The starting design is an 86-residue helical minibinder set against a GTPase from Methanomicrobiales, whose sequence here may represent a single domain.

Target sequence: MGSYMQDSPILLFVYNLDSGVLQSIHDYSTMKTESAGGEISPLSRLTHSPLGMKKEWKRFIKELKIPSRSLDRNEFFHEFGRRPITFPIVLLKKGTELSILITTDEIKACGELHDLIQLVERRIENR

Starting design: SSSYSASDYALAGAVELWEKRYGKPDSLSEEQLKNISVEYLKEQREKKGLNLSDKEIEKIAEKDAKRAFENYDFDPERALSVAKAQ

Here is the predicted structure of the unmutated complex.
């Protein structure tokens, strides 16, 4: 368990919004301004529909050579403590080390799911 | 645009109708989703005065449910949360 688990890299996909019922009510307030120009969470709009996770994303995650975890903001704080980072974000974890793989601004710049997939692939290859 | 599709929101509305009639779903089959989507679209037709026949509604509901199950890992709890947020 110890040294092998600490040395293996893990991707963390950290969503800005909580996944619970209360967070869905909060998201409604944000999504309700959609017709008034409100913004859907940038990572959620790429990877999910209102009905569930996009199967293309699920396949990509399943086929990744590096294990990954998806967390919301509260889960991240519970496991890693509060940190001066913005959400959503993609992190690379190696043992106790966390580094930013893809910034919030870079996620916002993705127009569609394929852009995010390409970006993740390029960033894990360069590491 | 980056917003979710109207058909996906309509299906979320259909899952909310399911909850009103039968209680909170654990899961729904594609056939169950199609059938409740038919009832939801009939209610929307009446409410909004839409010019859609029963046959057209059936085809829309079938297409929508099939597309949802083909493209998404369907999650009725998420669909309910989205519908209630509308």
């Amino acid at each position: 368990m110890g040294s092998y688990m600490q040395d293996s890299p893990i991707l963390l996909f950290v969503y800005n919004l909580d996944s619970g019922v209360l967070q869905s009510i909060h998201d409604y307030s944000t999504m309700k301004t959609e017709s008034a120009g409100g913004e859907i969470s940038p990572l959620s709009r790429l990877t999910h529909s209102p009905l569930g996770m996009k199967k293309e994303w699920k396949r990509f995650i399943k086929e990744l050579k590096i294990p990954s975890r998806s967390l919301d903001r509260n889960e991240f704080f519970h496991e890693f403590g509060r940190r001066p980072i913005t959400f959503p974000i993609v992190l690379l974890k190696k043992g106790t080390e966390l580094s930013i793989l893809i910034t919030t601004d870079e996620i916002k710049a993705c127009g569609e799911l394929h852009d995010l997939i390409q970006l993740v692939e390029r960033r894990i290859e360069n590491r | 645009s980056s917003s979710y599709s109207a058909s996906d929101y309509a299906l979320a509305g259909a899952v909310e109708l399911w909850e009103k009639r039968y209680g909170k779903p654990d899961s729904l089959s594609e056939e169950q989703l199609k059938n409740i989507s038919v009832e939801y679209l009939k209610e929307q037709r009446e409410k909004k005065g839409l010019n859609l026949s029963d046959k057209e509604i059936e085809k829309i509901a079938e297409k929508d449910a099939k597309r949802a199950f083909e493209n998404y890992d369907f999650d009725p709890e998420r669909a309910l949360s989205v519908a209630k947020a509308q």

The binder gathers around a target loop running from His48 to Lys54. Binder Tyr4, Asp8, Tyr9, Leu11, Tyr72, Phe74, Arg78 and Val82 pack on target Pro50, Leu51 or both. The backbones of binder Asn71, Asp73 and Asp75 hydrogen-bond to those of target Lys55, Met53 and Leu51, respectively, and Asp73 forms a salt bridge with target Lys58. All structures and changes in binding described here come from computation, not experiment.

## Mutant 1

Two substitutions fall in binder helix 4: glutamate 77 to leucine and arginine 78 to tyrosine. Glu77 has no steady contact, while Arg78 packs on target His48 and Pro50 and hydrogen-bonds to the Ser49 backbone. The mutant outperforms the starting design in silico and becomes the running best. In a shifted pose, Leu77 meets target Ile25, Tyr28 and Met31, and Tyr78 lies against Val21, His48, Pro50 and Gly52. Both plausibly suit this largely nonpolar surface better than charged residues do.

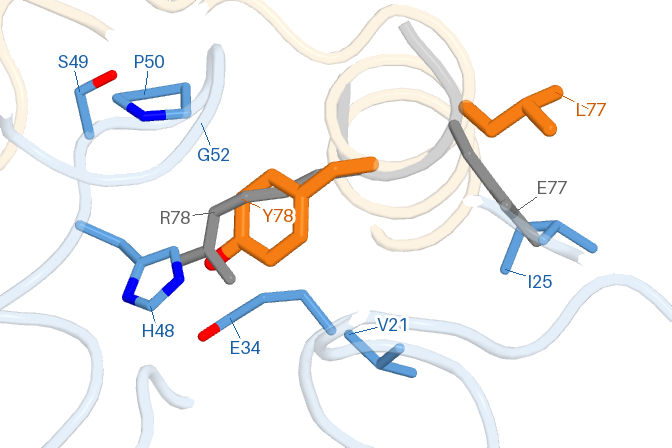
Positions 77 and 78 near target Val21, Ile25 and Pro50, with the old binder overlaid on the new pose (old side chains gray, new orange, target blue). In every panel, a dashed line is a polar contact in that particular model; the text follows the consensus of the predictions, so the two can differ.

## Mutant 2

The binder's substitutions are tyrosine 9 to phenylalanine, leucine 77 to glutamate, tyrosine 78 to phenylalanine and serine 81 to alanine. Tyr9 touches target Pro50, Ser81 touches Thr33, and Leu77 and Tyr78 sit as just described. The combination is predicted to be damaging. Phe9 keeps target Pro50, Phe78 trades Val21 and His48 for Tyr28 and Leu51, and Ala81 meets Ile25. Glu77 finds no steady partner, one possible cause among several.

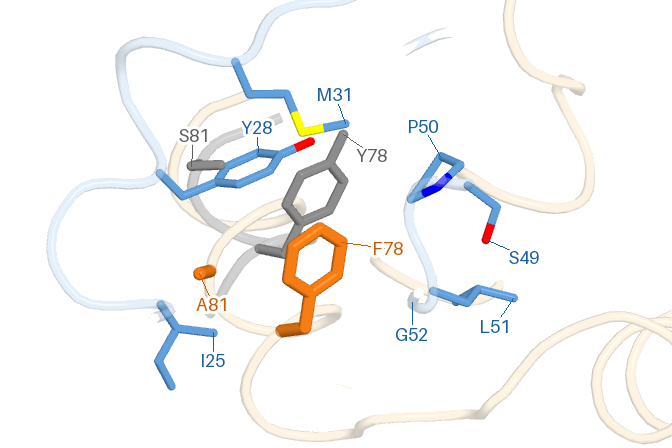
Phe78 and Ala81 with target Ile25, Tyr28, Pro50 and Leu51.

## Mutant 3

Two binder loops change, by lysine 24 to isoleucine and phenylalanine 74 to leucine. The old residues pack on target Tyr28 and Leu51, respectively. By the score, this mutant is inferior to the running best. Both replacements keep those partners, and binder Leu80 and Lys84 also reach target Tyr28, so the contacts do not explain the decline.

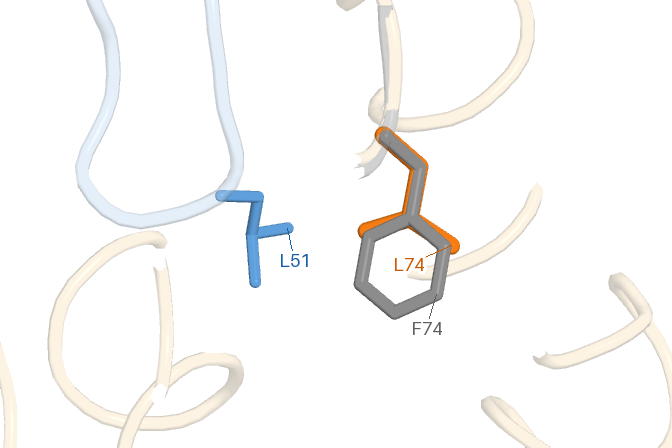
Phenylalanine 74 to leucine, beside target Leu51.

## Mutant 4

Binder Tyr72 packs on target Ser49, Leu51 and Lys54, and Val82 on Glu34 and Pro50. Changing tyrosine 72 to arginine and valine 82 to methionine is predicted to be severely damaging, and no reliable complex emerges. Arginine may be a poor substitute for a ring lying between a leucine and a positively charged lysine, though the pair is not separated here.

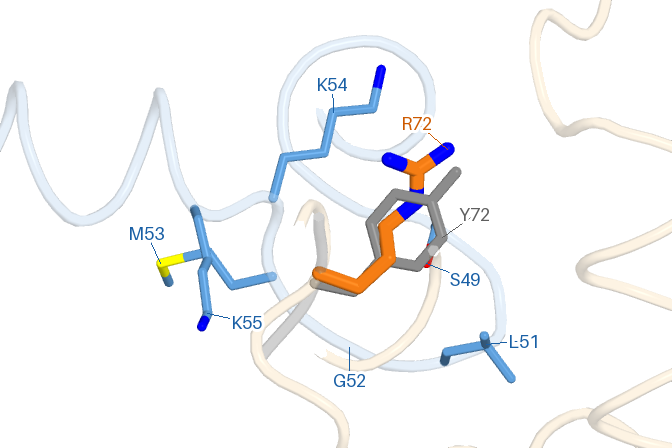
Tyrosine 72 to arginine, near target Ser49, Leu51 and Lys54.

## Mutant 5

This mutant combines tyrosine 4 to histidine, glutamate 19 to glutamine, phenylalanine 74 to tryptophan and leucine 77 to glutamine. Binder Tyr4 spans target Ile40, Arg45 and His48 through Pro50, and Glu19 hydrogen-bonds to target Tyr28. Phe74 rests on target Leu51, and Leu77 on the patch around Tyr28. The mutant underperforms by a wide margin in silico. Its placement is uncertain, and any of these disturbed contacts could be responsible.

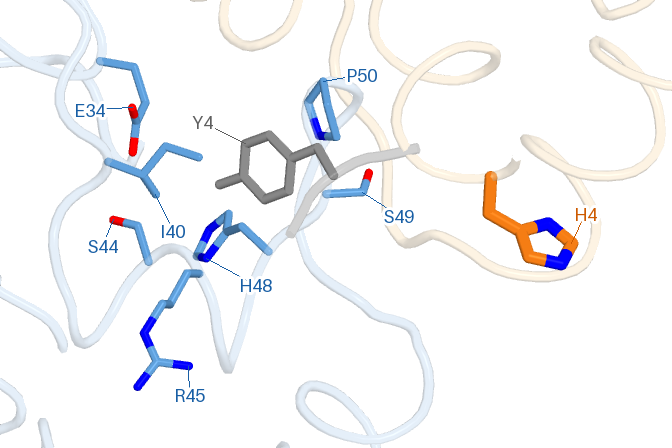
Tyrosine 4 to histidine, overlaid on the earlier pose near target Ile40, Arg45 and His48.

## Mutant 6

Leucine 77 to glutamate and serine 81 to alanine now appear alone, replacing binder residues that touch the target's Tyr28 patch and Thr33, respectively. The result is inferior by the score. Ala81 meets target Ile25, but Glu77 makes no lasting contact and binder Tyr4 loses target Ile40. A carboxylate probably gains little from the nonpolar surface that leucine covers.

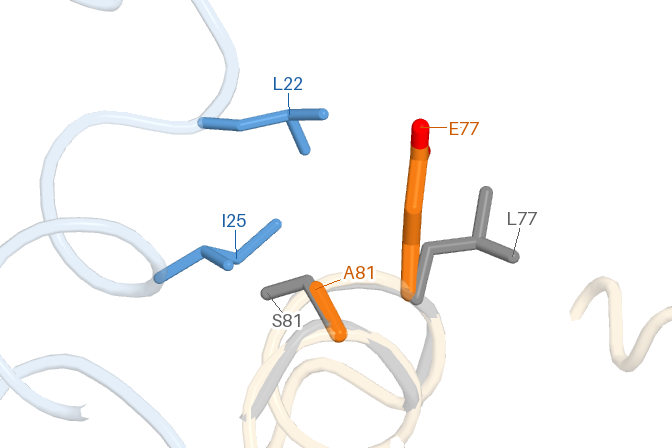
Glu77 and Ala81 near target Leu22 and Ile25, with the old binder overlaid on the new pose.

## Mutant 7

Alanine 12 to serine alters a binder residue that only grazes target Pro50 and Leu51, while leucine 77 to phenylalanine alters the contact with Ile25, Tyr28 and Met31. The mutant underperforms in silico. The pose moves, Ser12 remains marginal, and Phe77 has no consistent partner. Hydrophobicity alone seems insufficient at position 77, where a rigid ring may fit less well than leucine.

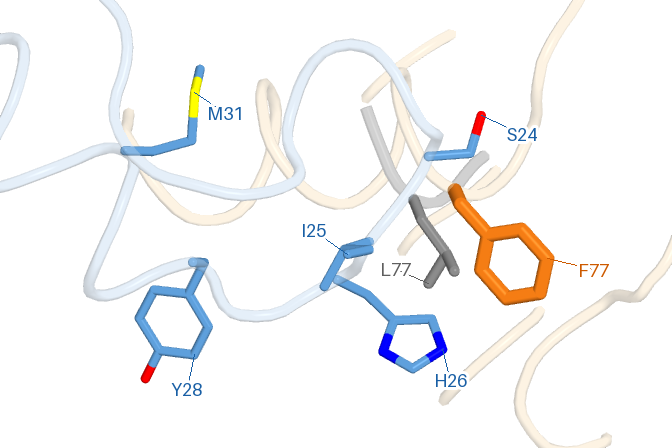
Leucine 77 to phenylalanine, near target Ile25, Tyr28 and Met31.

## Mutant 8

The binder receives phenylalanine 69 to lysine, aspartate 75 to asparagine, tyrosine 78 to isoleucine and serine 81 to lysine. Phe69 and Asp75 bond through their backbones to target Lys55 and Leu51, Tyr78 covers Val21 and the central loop, and Ser81 touches Thr33. The set is predicted to be highly damaging, with no dependable binding mode. Losing two aromatic rings could undermine both fold and interface.

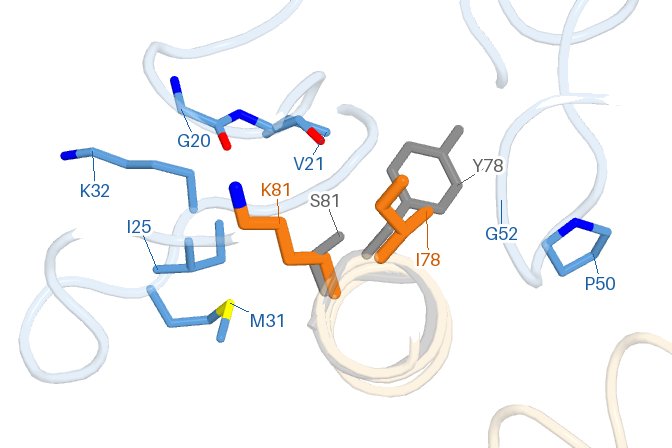
Ile78 and Lys81, overlaid on the earlier pose near target Val21, Met31 and Pro50.

## Mutant 9

Here the binder carries serine 2 to asparagine, tyrosine 4 to glutamine, glutamate 19 to leucine and phenylalanine 69 to tyrosine. Ser2 brushes target Arg45 and Gly111, Tyr4 stretches from Ile40 to Pro50, Glu19 bonds to Tyr28, and Phe69 to Lys55. The score places the mutant far below the running best, and its pose is unresolved. Removal of the broadly packed Tyr4 ring is a plausible contributor.

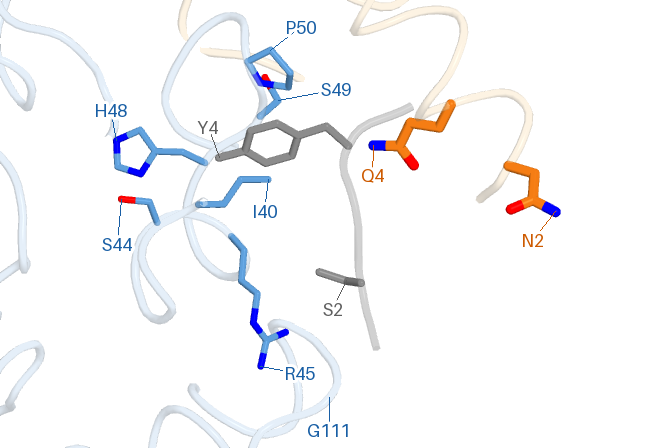
Gln4 and Asn2, overlaid on the earlier pose near target Arg45, His48 and Gly111.

## Mutant 10

Aspartate 75 to serine is paired with alanine 85 to glycine. Binder Asp75 pairs its backbone with target Leu51, and Ala85 lightly touches Thr33 and Ser35. In silico, the mutant underperforms. Ser75 keeps the backbone bond and adds a hydrogen bond to target Ser24, while Gly85 has no steady contact. The cost may lie within the binder, since glycine tends to loosen helices.

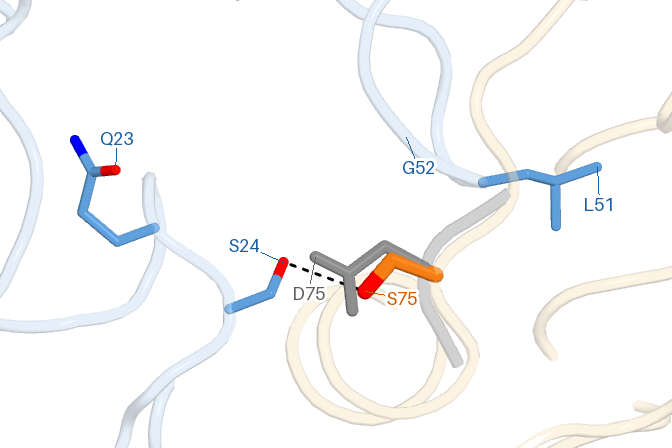
Aspartate 75 to serine, near target Ser24 and Leu51.

## Mutant 11

The substitutions are serine 3 to glycine, serine 7 to alanine, serine 81 to alanine and valine 82 to methionine. Binder Ser3 and Ser7 lack steady contacts, Ser81 touches target Thr33, and Val82 touches Glu34 and Pro50. The combination is predicted to be advantageous and becomes the running best.

Gly3 and Ala7 stay off the interface, Ala81 packs on target Met31, and Met82 on Pro50. Binder Tyr4 gains a hydrogen bond to the target Ser44 backbone, and Leu80 reaches Tyr28. Helix-favoring alanines and added nonpolar packing may help, though no substitution is isolated. In hindsight, Glu77 and Arg72 become the likelier liabilities in mutants 6 and 4.

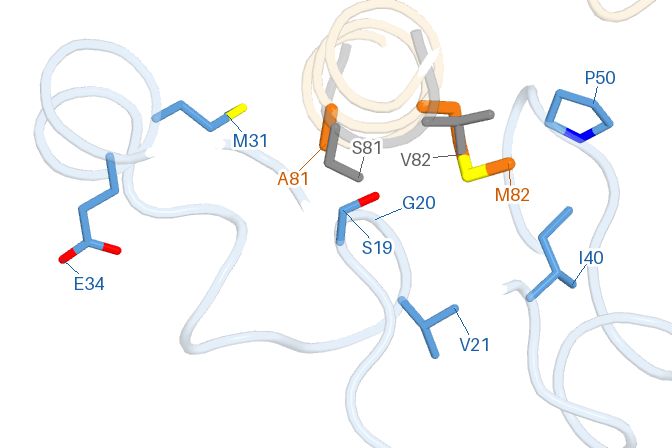
Ala81 and Met82 with target Met31, Glu34 and Pro50.

## Mutant 12

Proline 76 to glutamate and alanine 85 to serine affect opposite ends of binder helix 4. Pro76 has no steady contact, and Ala85 just reaches target Ser19. The mutant is greatly inferior by the score and cannot be placed reliably. Contacts offer little explanation, but proline may hold the neighboring backbone in shape for pairing with the target.

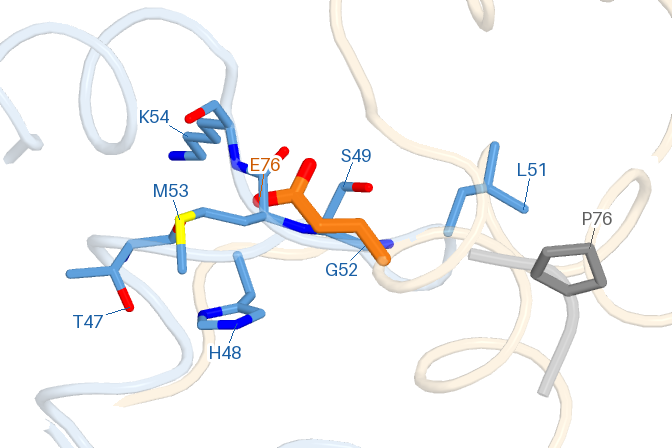
Proline 76 to glutamate, overlaid on the earlier pose near target Leu51, Gly52 and Met53.

## Mutant 13

Tyrosine 4 to asparagine accompanies alanine 79 to lysine. Binder Tyr4 packs widely and hydrogen-bonds to the backbones of target Ser44 and His48, while Ala79 rests on Leu51. Severe damage is predicted, and no convincing pose remains. Asparagine lacks the ring's reach, and lysine may crowd target Leu51, so either could be responsible.

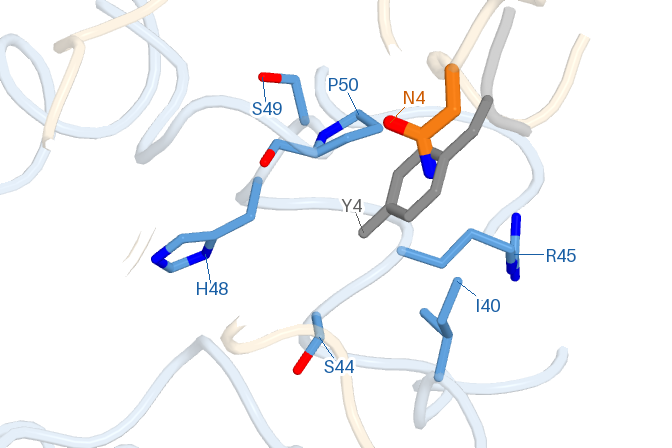
Tyrosine 4 to asparagine, overlaid on the earlier pose near target Ser44, His48 and Pro50.

## Mutant 14

Asparagine 71 to arginine and aspartate 75 to isoleucine change binder residues whose backbones pair with target Lys55 and Leu51. The mutant underperforms sharply in silico, leaving the binding mode undefined. Backbone bonds depend on local conformation, which the short polar side chains may support.

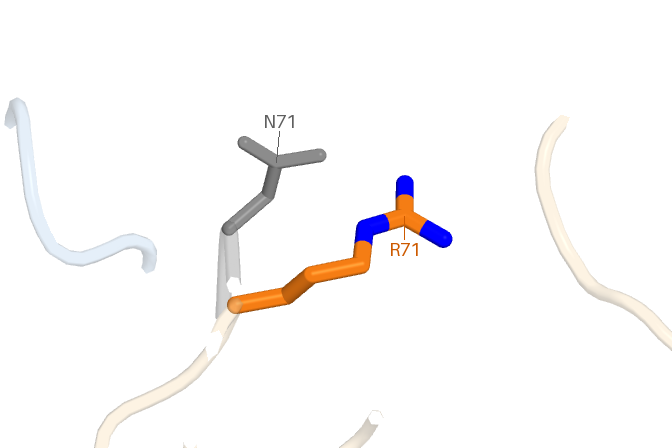
Asparagine 71 to arginine, with no target residue close enough to draw.

## Mutant 15

This mutant joins leucine 11 to phenylalanine, phenylalanine 74 to leucine, leucine 77 to lysine and leucine 80 to methionine. Binder Leu11 and Phe74 touch target Leu51, while Leu77 and Leu80 cover Tyr28 and Met31. It is far inferior by the score. Phe11 and Leu74 keep target Leu51, but Lys77 moves to Ile25 and Met80 disengages. Binder Glu19 and Lys24 also lose their hydrogen bond and packing, respectively, with target Tyr28, suggesting that this side of the interface loosens.

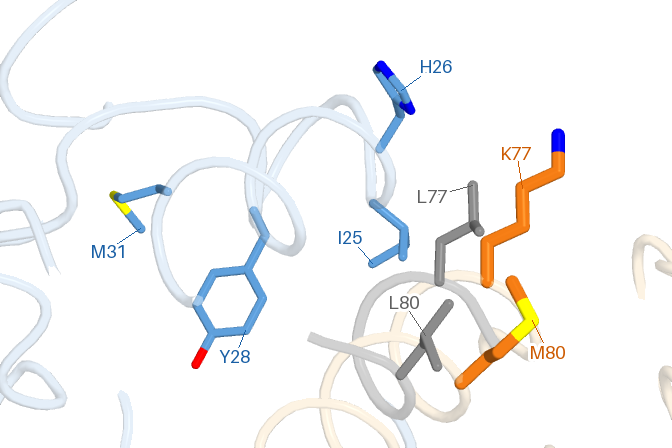
Lys77 and Met80 near target Ile25, Tyr28 and Met31.

## Mutant 16

Binder Lys24 packs on target Tyr28, and Ala79 on Leu51. With lysine 24 to phenylalanine and alanine 79 to glycine, the mutant underperforms heavily in silico. Phe24 reaches target Tyr28 and Met31, and Gly79 forms a backbone bond with Pro50. However, binder Asp8, Leu77 and Tyr78 lose target Leu51, Met31 and Val21, respectively. The missing methyl group or the added ring may unsettle the surrounding packing.

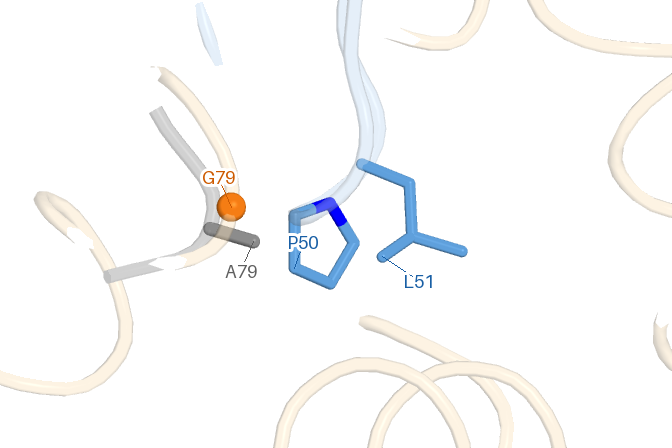
Alanine 79 to glycine, beside target Pro50 and Leu51.

## Mutant 17

Leucine 77 to phenylalanine returns, now with alanine 85 to leucine. Binder Leu77 packs on target Tyr28 and Met31, and Ala85 skims Ser19. The pair is predicted to be damaging. Phe77 touches target Ile25 instead, Leu85 only grazes Asp18, and binder Leu80 loses target Met31. As in mutant 7, the ring appears unable to reproduce leucine's fit.

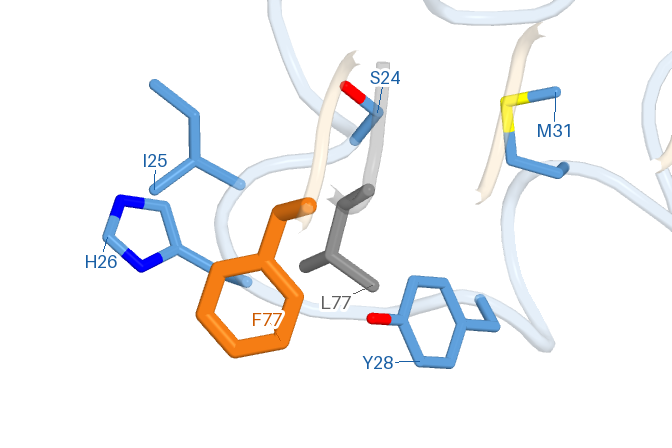
Leucine 77 to phenylalanine, near target Ile25, Tyr28 and Met31.

## Mutant 18

Glutamate 19 to tryptophan and aspartate 75 to tryptophan replace binder residues that hydrogen-bond to target Tyr28 and the Leu51 backbone. The mutant is markedly inferior by the score, with no trustworthy pose. Such bulky rings may obstruct the close approach these bonds require.

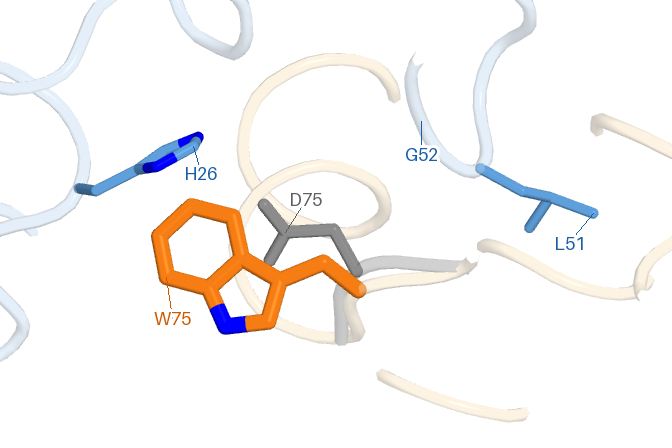
Aspartate 75 to tryptophan, overlaid on the earlier pose near target His26, Leu51 and Gly52.

## Final design and target preferences

Mutant 11 is the best design overall, with a confidently modelled interface, and it far outperforms the start in silico. It carries Gly3, Ala7, Leu77, Tyr78, Ala81 and Met82.

Final sequence: SSGYSAADYALAGAVELWEKRYGKPDSLSEEQLKNISVEYLKEQREKKGLNLSDKEIEKIAEKDAKRAFENYDFDPLYALAMAKAQ

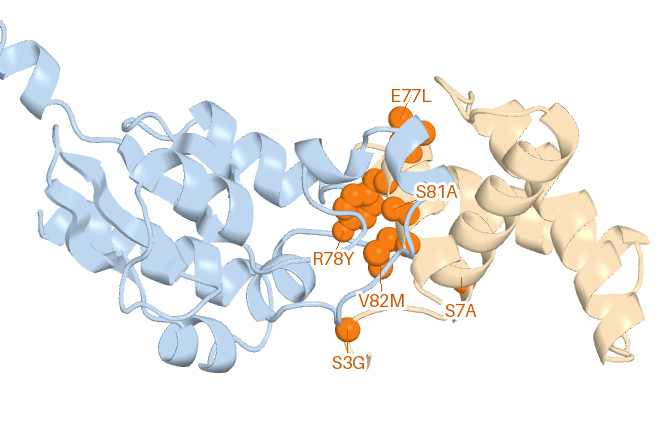
The final complex, with the target pale blue, the binder pale orange and side chains that differ from the start as orange spheres.

The predictions favor enclosing target Pro50 and Leu51 with aromatic residues at binder positions 4, 72, 74 and 78, supported by Leu11, Met82 and a small alanine at 79. Tyr4 contributes both broad packing and hydrogen bonds. The binder's backbone at 71, 73 and 75 pairs with the target, and the favored designs retain Asn71, Asp75, Pro76 and the Asp73 salt bridge to target Lys58. At target Tyr28 and Met31, the preference is for aliphatic packing from binder Leu77, Leu80 and Ala81, with Glu19 supplying a hydrogen bond.

The predictions disfavor charged, polar or aromatic replacements for Leu77, smaller polar residues at 4, bulky residues at 75, and lysine or glycine at 79. Because every mutant combines substitutions, these preferences for individual positions remain inferences.